# An antibody Fv against an archaeal PRC-barrel protein

The target was a PRC-barrel domain-containing protein from Archaea, possibly a single domain of it. The site combined strands, a short helix and loops, mixing basic side chains with aromatic and aliphatic ones. All structures and binding outcomes described here came from computation, not measurement.

Target sequence: MLEEASELMGLQVYTSAGIYLGNVTNLVIDIDKKKVEGLFINETNPLLVEESKAVSVPFRWIQSIGDIIILRYFPKRVSSKKPAAKI

Starting Fv: VH: EVQLVESGGGLVQPGGSLRLSCAASGFNISKYYMNWVRQAPGKGLEWVSYIELVLGDTYYADSVKGRFTISRDNAKNSLYLQMNSLRAEDTAVYYCARELPPTEDRPPGLDLEYWGQGTLVTVSS VL: DIVMTQSPLSLPVTPGEPASISCRSSQSLLDSLGYELLDWYLQKPGQSPQLLIYLLSNRASGVPDRFSGSGSGTDFTLKISRVEAEDVGVYYCMQSYHLLTFGQGTRLEIK

Here is the predicted structure of the unmutated complex.
């Protein structure tokens, strides 16, 4: 739902270990299915993502949404060029 | 210990309805992707439905879309499958299945790690 | 719909010999994260299915290393380096790229 999706904007995102990742800046939407496919985070915590690069977090990586978003999974360190397969 | 126990199967006439239940223990159902998978006697596995974790969106195989409804009750730690307009080809053992959860080194997927014992649904005149 | 086609459908094997099961998908199962979204399941006689291999090549907990999965794109293979009597059952591949679809199954039998 677009109304539910707008409530995600600006929320803080944390890993399951409680480490701050960044704030939701955009949503990834599947237009054909009219569903939210992921969260886009423009500025990330450099401890988690090399060079604080933007990331797209698939929706199935989310554990819960409340005042903050808690992820059920995030790689220990995301390289800007490494495929997720090695994780 | 993770356990999934299906119930509610039985004999029903074509066009009838049944509601299957899957009681979960050893984990909180609200934190995992849950699935129904069925197997007609002597036949292979067929995925039926899953319910999405966070927003609760529901997904169905084409063979059951519009007739079956998956739901969950987090307070009762249970998954349900409401089956309407039943047909002979719906005769099967119905399994409840839980996803393989992510680890530090492994992202979440729709891999079906835990399965219940199944409950038999027979649709016959 | 993604169609999953297995071959052979029946596979008699002498104990101690290798076995190989093929699975072909009607489209690529490679996701944007680099994962091949292909699983293998085993259903032993009289039992519920069990996860054997997930994400192409990763063995589920308790699965012996004689089981291995490989492939890419649309062509996938499950290999058993030395078949044991406990390996009898029906093997299913499954895609999870778009919804979930099982192959029709391969019955492995001891000969």
């Amino acid at each position: 739902m677009l109304e539910e999706a707008s409530e995600l904007m600006g929320l803080q995102v944390y890993t399951s270990a409680g480490i701050y990742l960044g704030n939701v800046t955009n949503l990834v939407i599947d237009i054909d299915k009219k569903k939210v496919e992921g969260l886009f985070i423009n500025e990330t915590n450099p401890l988690l993502v090399e060079e604080s690069k933007a990331v797209s977090v698939p929706f199935r990586w989310i554990q819960s949404i409340g005042d903050i978003i808690i992820l059920r999974y995030f790689p220990k360190r995301v390289s800007s060029k490494k495929p997720a397969a090695k994780i | 210990e993770v356990q999934l126990v299906e119930s509610g199967g039985g004999l029903v006439q074509p066009g009838g309805s049944l509601r299957l239940s899957c009681a979960a223990s050893g984990f909180n159902i609200s934190k995992y992707y849950m699935n129904w998978v069925r197997q007609a006697p002597g036949k292979g596995l067929e995925w039926v439905s899953y319910i999405e974790l966070v927003l609760g969106d529901t997904y169905y195989a084409d063979s059951v879309k519009g007739r079956f409804t998956i739901s969950r009750d987090n307070a009762k730690n249970s998954l349900y499958l409401q089956m309407n307009s039943l047909r002979a080809e719906d005769t099967a053992v119905y399994y409840c299945a839980r996803e393989l959860p992510p680890t530090e080194d492994r992202p979440p997927g729709l891999d079906l790690e835990y399965w219940g014992q199944g409950t038999l649904v027979t649709v016959s005149s | 719909d993604i169609v999953m086609t297995q071959s052979p459908l029946s596979l008699p094997v002498t104990p101690g010999e290798p076995a190989s099961i093929s699975c072909r998908s009607s489209q690529s199962l490679l996701d944007s994260l680099g994962y091949e979204l292909l699983d293998w399941y085993l259903q032993k006689p009289g039992q519920s299915p069990q996860l054997l291999i997930y994400l192409l090549s990763n063995r589920a907990s308790g699965v012996p290393d004689r089981f291995s999965g490989s492939g890419s794109g649309t062509d996938f293979t499950l290999k058993i380096s030395r078949v044991e009597a406990e390996d009898v059952g029906v093997y299913y591949c499954m895609q999870s790229y778009h919804l979930l679809t099982f192959g029709q199954g391969t019955r492995l039998e001891i000969k």

Residues were numbered sequentially along each chain, not by an antibody scheme. At the start, heavy-chain CDR-H2 lay against target Lys35, Phe59, Ile62, Ile65 and Arg72. CDR-H3 covered target Arg60, Trp61 and Tyr73 and formed salt bridges with Arg72 and Lys76, while light-chain CDR-L1 also met Trp61. Each step mutated the best design so far, called the reference, and was compared with it.

## CDR-H2 and its neighbouring loops

Step 1, heavy-chain p.Asp57Gln in CDR-H2, gave a far better predicted binder. Aspartate had simply rested against target Lys35. Glutamine contacted target Val36 and hydrogen-bonded to its backbone, while the backbone of heavy-chain Thr58 gained a hydrogen bond to Lys35. A longer side chain able to donate hydrogen bonds probably suited this strand better than a short acid. Although heavy-chain Pro108 lost its hold on target Arg72 and its backbone bond to Arg60, this design became the reference.

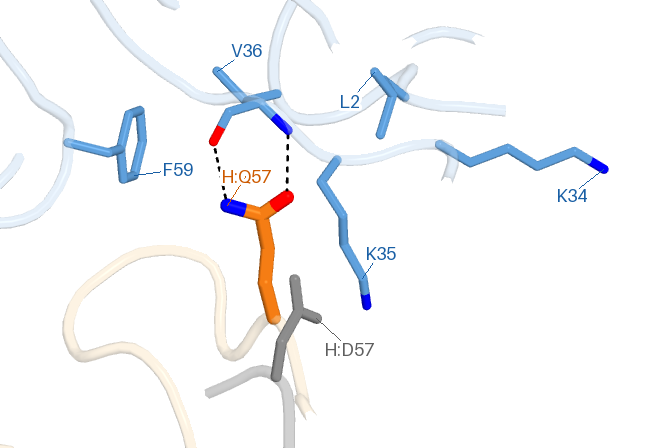
Heavy-chain p.Asp57Gln near target Lys35, Val36 and Phe59, with the old side chain gray, the new one orange and target residues blue. These views use one predicted model apiece and draw its polar contacts as dashes; the text goes by what most predictions agree on, which may be fewer bonds.

In step 2, heavy-chain p.Pro108Ile in CDR-H3 was expected to hurt. Proline had touched target Arg60, Trp61 and Tyr73, whereas isoleucine kept only the aromatic residues. The compact ring may have fitted this surface more closely and steadied the loop, so proline stayed.

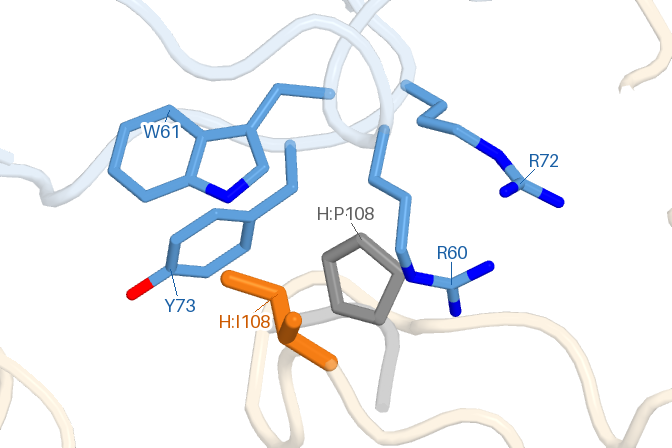
Heavy-chain p.Pro108Ile beside target Arg60, Trp61, Arg72 and Tyr73.

Step 3 combined heavy-chain p.Leu53Phe + light-chain p.Tyr35Phe and produced a better predicted binder. In CDR-H2, leucine had met only target Arg72; phenylalanine also reached Gln63, offering a flat face to these long polar side chains. In CDR-L1, the new phenylalanine grazed target Tyr73, where tyrosine had made no lasting contact. The step could not apportion credit, and both mutations entered the reference.

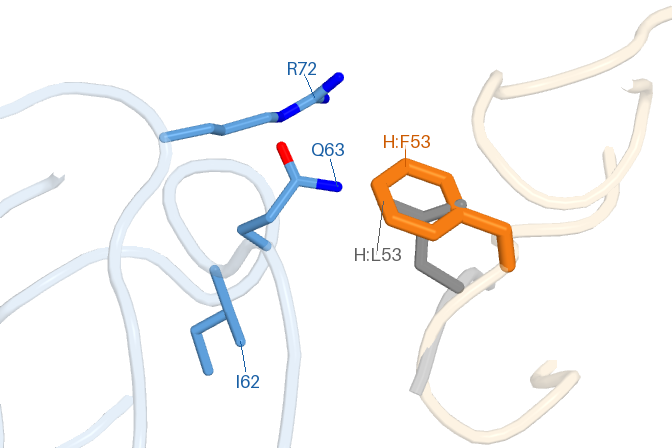
Heavy-chain p.Leu53Phe with target Ile62, Gln63 and Arg72.

## Around target Lys35 and Phe59

Heavy-chain p.Tyr59Thr + light-chain p.Leu37Ile, in step 4, was expected to make little difference. Threonine in CDR-H2 replaced tyrosine's packing against target Lys35 with a hydrogen bond, but heavy-chain Thr58 lost its own bond to that lysine, so the changes may have cancelled. Isoleucine in CDR-L1 gave up a faint contact with target Arg60. Neither was kept.

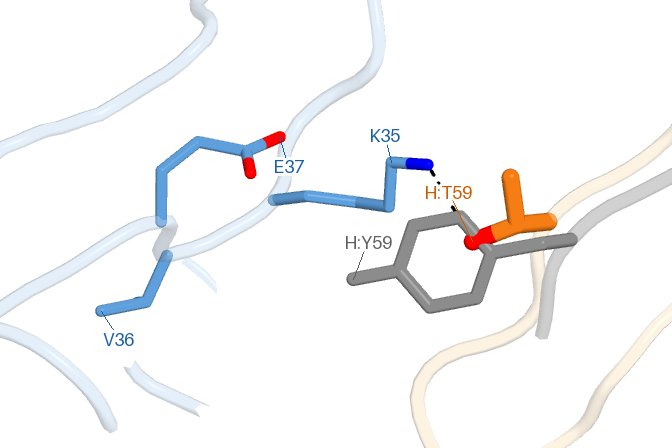
Heavy-chain p.Tyr59Thr alongside target Lys35, Val36 and Glu37.

With heavy-chain p.Tyr59Glu + p.Glu99Ala, step 5 yielded a far poorer predicted binder. The new glutamate formed a salt bridge with target Lys35, but alanine in CDR-H3 removed the bridge to target Arg72, which also lost contact with heavy-chain Tyr33. The original charge pair was plausibly worth more than the new one, though neither mutation was tested alone. Both were discarded.

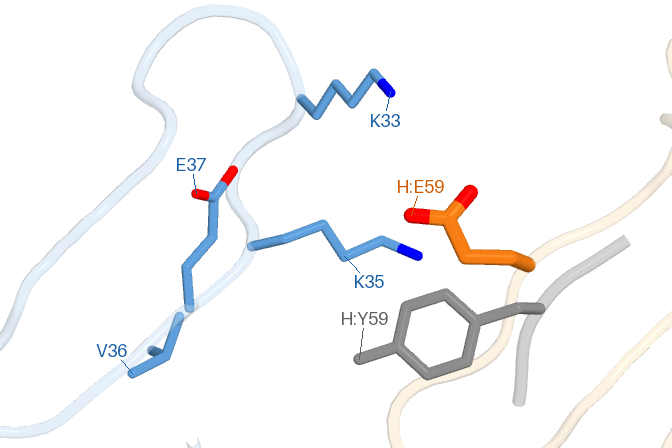
Heavy-chain p.Tyr59Glu near target Lys33, Lys35 and Glu37.

Step 6 introduced heavy-chain p.Glu52Leu in CDR-H2, which was expected to hurt badly. Glutamate had lain against target Phe59. Leucine, seemingly a natural partner for an aromatic ring, hardly reached it, and contacts with target Ile65, Arg72 and Lys76 were lost elsewhere. Glutamate may have helped to position the surrounding loops, and it was retained.

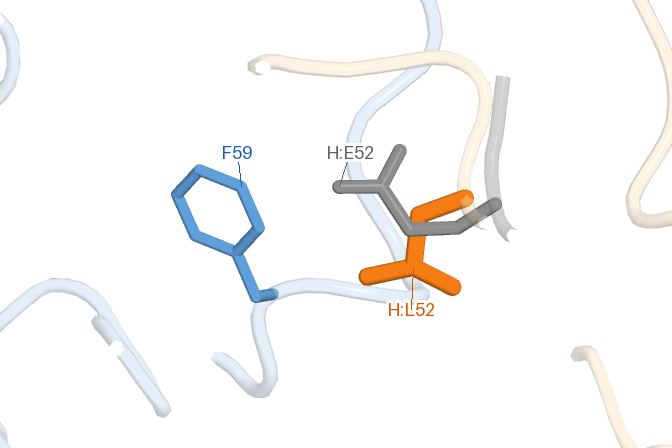
Heavy-chain p.Glu52Leu next to target Phe59.

## The heavy-chain loop tips

A poorer predicted binder came from step 7, heavy-chain p.Pro108Leu. Leucine still met target Arg60 and Trp61, but lost proline's contacts with Arg72 and Tyr73 and the backbone hydrogen bond to Arg60. The Fv also shifted on the target. As with isoleucine, a larger hydrophobic side chain covered less of this patch, suggesting that proline's shape mattered. The reference stood.

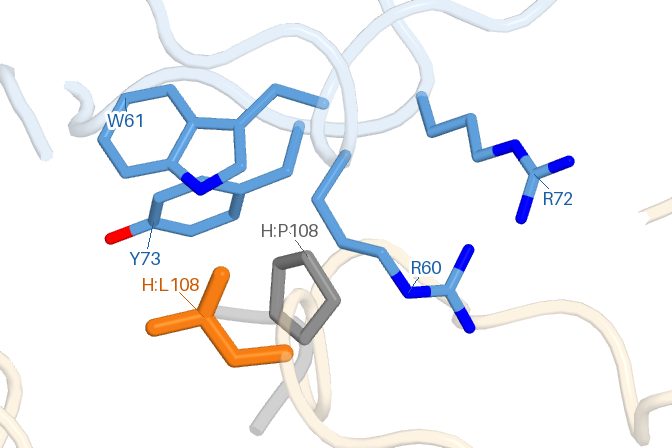
Heavy-chain p.Pro108Leu among target Arg60, Trp61, Arg72 and Tyr73.

In step 8, heavy-chain p.Val54Ile left predicted binding about the same. Isoleucine preserved valine's contacts with target Phe59, Ile62 and Ile65 and added Ser64, while neighbouring heavy-chain Leu55 moved from Ile65 toward Ala5 and Val36. This hydrophobic patch apparently accepted an extra carbon without rewarding it, and valine remained.

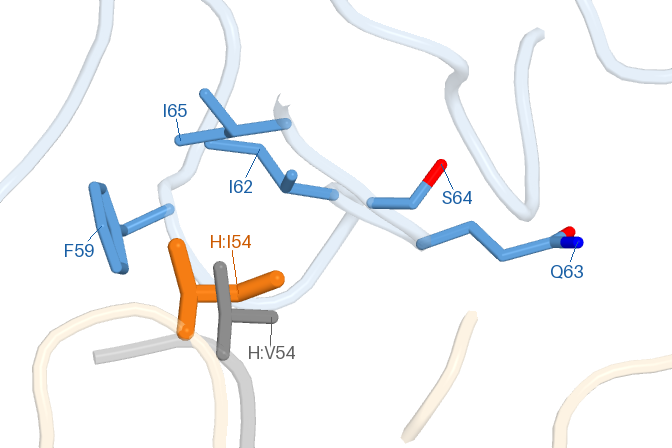
Heavy-chain p.Val54Ile with target Phe59, Ile62, Ser64 and Ile65.

The reversion in step 9, heavy-chain p.Phe53Leu, was expected to hurt. Leucine held target Arg72 but not Gln63, and heavy-chain Leu55 lost target Ile65. Because light-chain Phe35 was still present, this isolated a benefit of the heavy-chain phenylalanine, possibly from its broad aromatic face. Phenylalanine stayed in the reference.

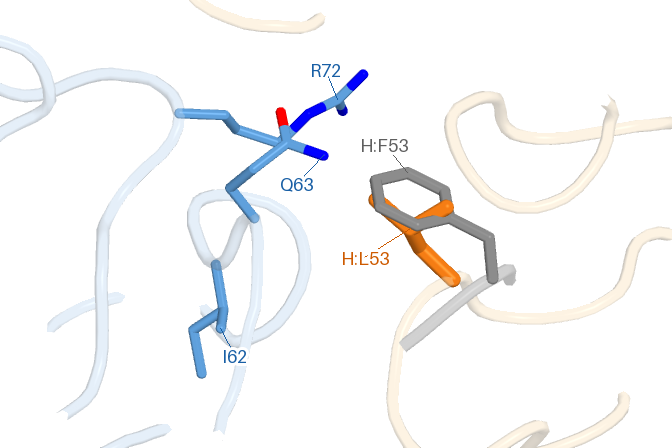
Heavy-chain p.Phe53Leu beside target Ile62, Gln63 and Arg72.

Step 10 paired heavy-chain p.Arg106Tyr + p.Pro107Thr in CDR-H3, and the result was a far poorer predicted binder. Local contacts did not explain it: position 106 still skimmed target Tyr73, and position 107 still lay against it. Further away, heavy-chain Tyr33 and Phe53 both lost target Arg72. A change in loop shape was one possible cause, but either mutation could have been responsible, and both were dropped.

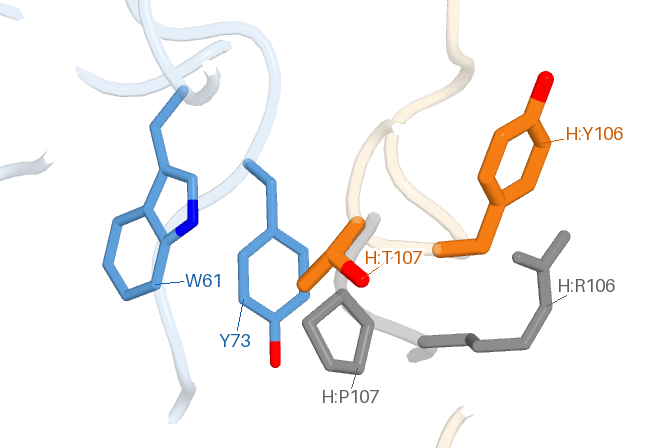
Heavy-chain p.Arg106Tyr + p.Pro107Thr near target Trp61 and Tyr73.

Heavy-chain p.Leu55Trp, in step 11, was expected neither to help nor to hurt. Tryptophan retained leucine's contacts with target Phe59 and Ile65 and extended to Met1, Ala5, Leu8 and Val36. There was evidently room for a large ring, but the wider coverage brought no predicted gain, and leucine was kept.

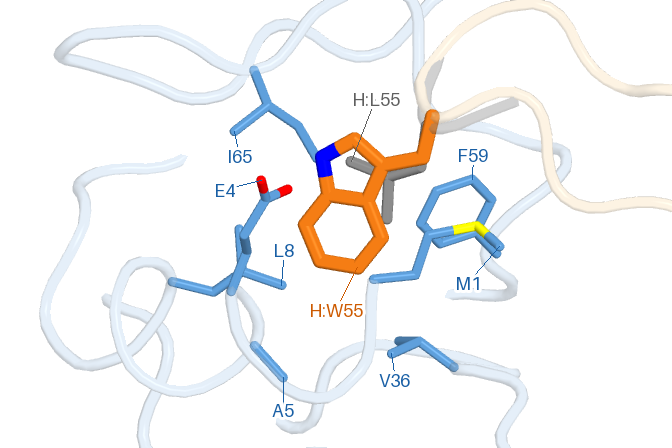
Heavy-chain p.Leu55Trp with target Met1, Ala5, Leu8, Val36, Phe59 and Ile65.

## CDR-L1 and the heavy-chain loops

Step 12 tested light-chain p.Ser32Gly, with essentially no change in predicted binding. Serine had brushed target Lys86 and Ile87, and glycine brushed Pro83 and Lys86. Such light contacts with the target's C-terminal tail probably depended little on this side chain. Serine remained.

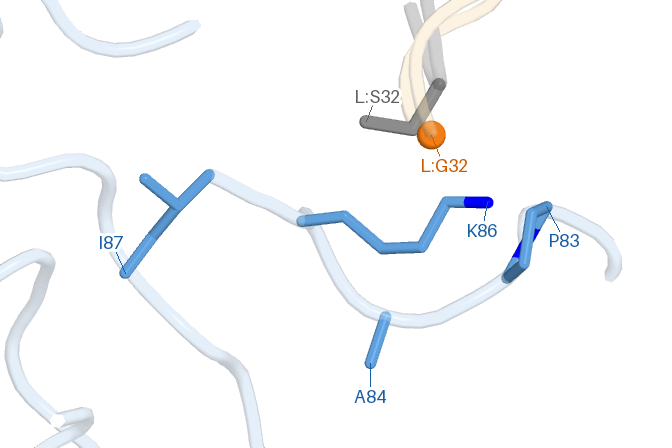
Light-chain p.Ser32Gly beside target Pro83, Lys86 and Ile87.

For step 13, heavy-chain p.Arg106Lys + p.Leu110Val gave a poorer predicted binder. Lysine preserved both the positive charge and the marginal contact with target Tyr73, while the shorter valine lost leucine's slight touch on target Arg60. These small differences explained little, although either residue may have supported CDR-H3 internally. Neither mutation was carried forward.

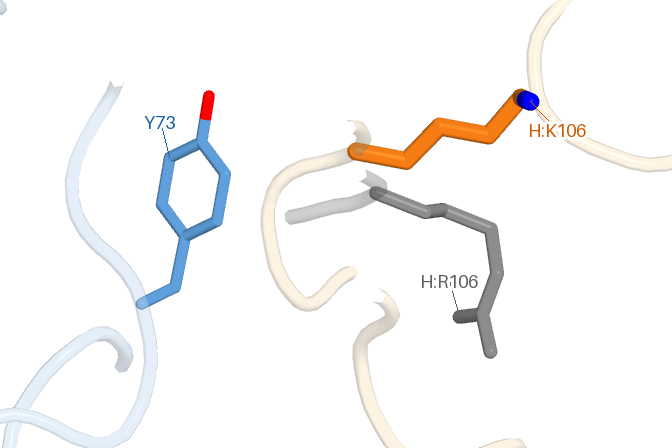
Heavy-chain p.Arg106Lys next to target Tyr73.

In step 14, heavy-chain p.Tyr33Phe + p.Gln57Pro was expected to hurt considerably. Phenylalanine in CDR-H1 kept tyrosine's contacts with target Arg60 and Arg72. Proline, which cannot donate a hydrogen bond, lost glutamine's link to the target Val36 backbone and met Met1 and Phe59 instead. That loss was a likely cause given step 1, but the missing tyrosine hydroxyl could also have mattered. The pair was rejected.

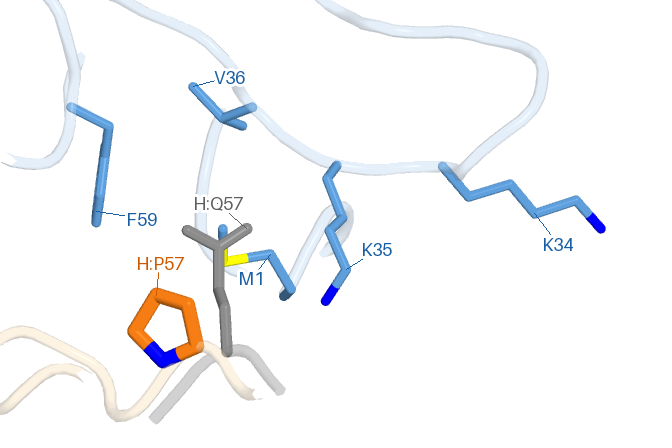
Heavy-chain p.Gln57Pro near target Met1, Lys35, Val36 and Phe59.

Light-chain p.Leu37Gln made step 15 about as good a predicted binder as the reference. Glutamine, like leucine, only skirted target Arg60, so polarity seemed to matter little here. Heavy-chain Pro108 lost its backbone bond to Arg60 without an evident net cost. The mutation was not adopted.

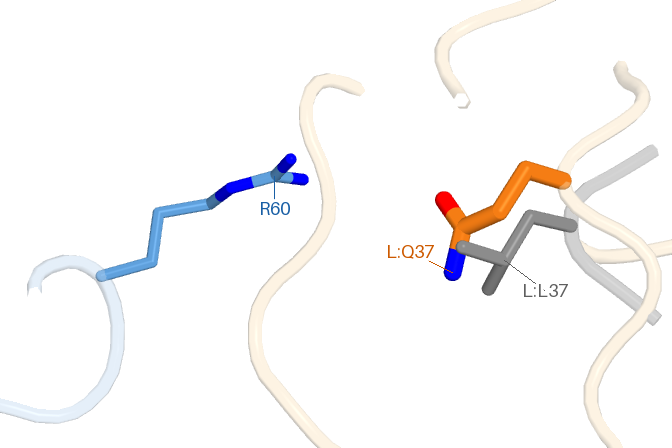
Light-chain p.Leu37Gln beside target Arg60.

Step 16 brought together light-chain p.Leu33Ile + p.Leu37Tyr, which was expected to help. Isoleucine kept leucine's contacts with target Trp61, Pro75 and Ile87 and added Tyr73, while tyrosine remained at the fringe of target Arg60. Branching nearer the backbone may have let isoleucine fit the aromatic patch better, but the mutations were not separated. Heavy-chain Pro108 again lost its bond to Arg60. This design became the reference.

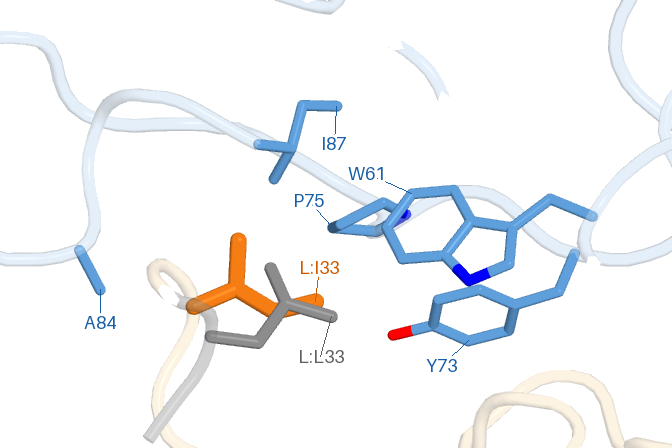
Light-chain p.Leu33Ile with target Trp61, Tyr73, Pro75 and Ile87.

## Along CDR-H2

Heavy-chain p.Phe53Leu + p.Leu55Phe, in step 17, made a poorer predicted binder. Leucine at 53 kept both target Gln63 and Arg72 this time, so merely reaching Gln63 might not have been enough. Phenylalanine at 55 retained target Val36 and Phe59 and added Met1, Glu4, Ala5 and Leu8, but gave up Ile65. The outcome matched step 9, suggesting that a ring at 55 could not replace the one at 53. The reference was unchanged.

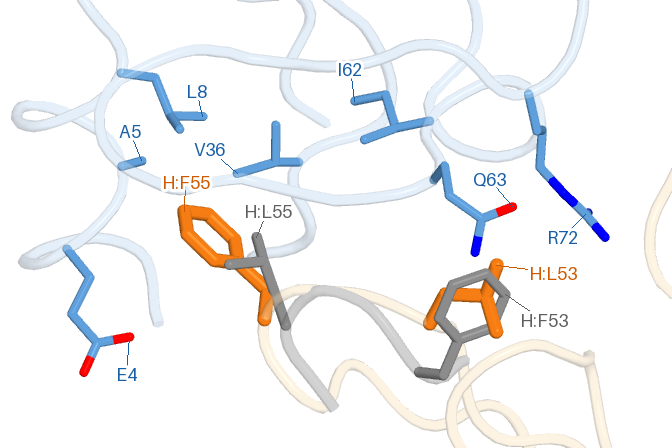
Heavy-chain p.Phe53Leu + p.Leu55Phe among target Ala5, Leu8, Val36, Gln63 and Arg72.

In step 18, heavy-chain p.Gly56Ser + p.Thr58Ala was expected to have little effect. Position 56 made no stable target contact with either residue. Alanine kept threonine's hydrogen bond to target Lys35, consistent with that bond using the binder's backbone. Neither mutation was retained.

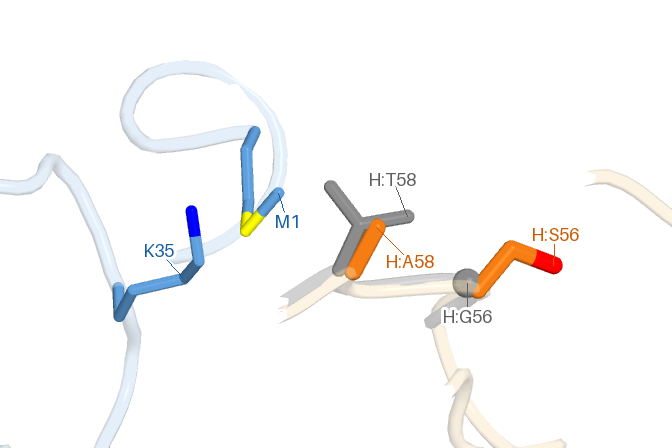
Heavy-chain p.Gly56Ser + p.Thr58Ala near target Met1 and Lys35.

## What the predictions favored at this site

The best design came from step 16 and carried heavy-chain p.Leu53Phe + p.Asp57Gln with light-chain p.Leu33Ile + p.Tyr35Phe + p.Leu37Tyr. It was a far better predicted binder than the start, with a confidently modelled interface.

Final Fv: VH: EVQLVESGGGLVQPGGSLRLSCAASGFNISKYYMNWVRQAPGKGLEWVSYIEFVLGQTYYADSVKGRFTISRDNAKNSLYLQMNSLRAEDTAVYYCARELPPTEDRPPGLDLEYWGQGTLVTVSS VL: DIVMTQSPLSLPVTPGEPASISCRSSQSLLDSIGFEYLDWYLQKPGQSPQLLIYLLSNRASGVPDRFSGSGSGTDFTLKISRVEAEDVGVYYCMQSYHLLTFGQGTRLEIK

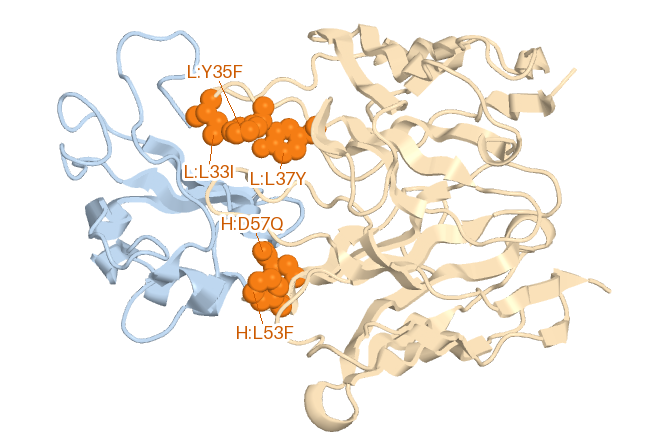
The whole final complex, with the target pale blue, the binder pale orange and side chains that differ from the start as orange spheres.

In CDR-H2, the predictions favored glutamine at heavy-chain 57, hydrogen-bonding to the target Val36 backbone, an aromatic ring at 53 against target Gln63 and Arg72, and glutamate at 52 beside target Phe59. Modest aliphatic side chains at 54 and 55 sufficed for the patch around target Phe59 and Ile65; larger ones added contacts without predicted benefit.

In CDR-H3, they favored proline at heavy-chain 108 against target Arg60, Trp61 and Tyr73. The best design also kept heavy-chain Glu99 paired with target Arg72, and Glu104 and Asp105 with target Lys76. Light-chain Ile33 covered the aromatic patch too, though its support came only from a paired mutation.

The predictions argued against leucine at heavy-chain 52 or 53 and against bulkier aliphatic residues at 108. On the less direct evidence of paired mutations, they also discouraged removing heavy-chain Glu99, placing proline at 57 and altering the Arg106–Pro107 segment. Overall, they favored well-placed hydrogen bonds, retained charge pairs and closely fitting side chains over added bulk.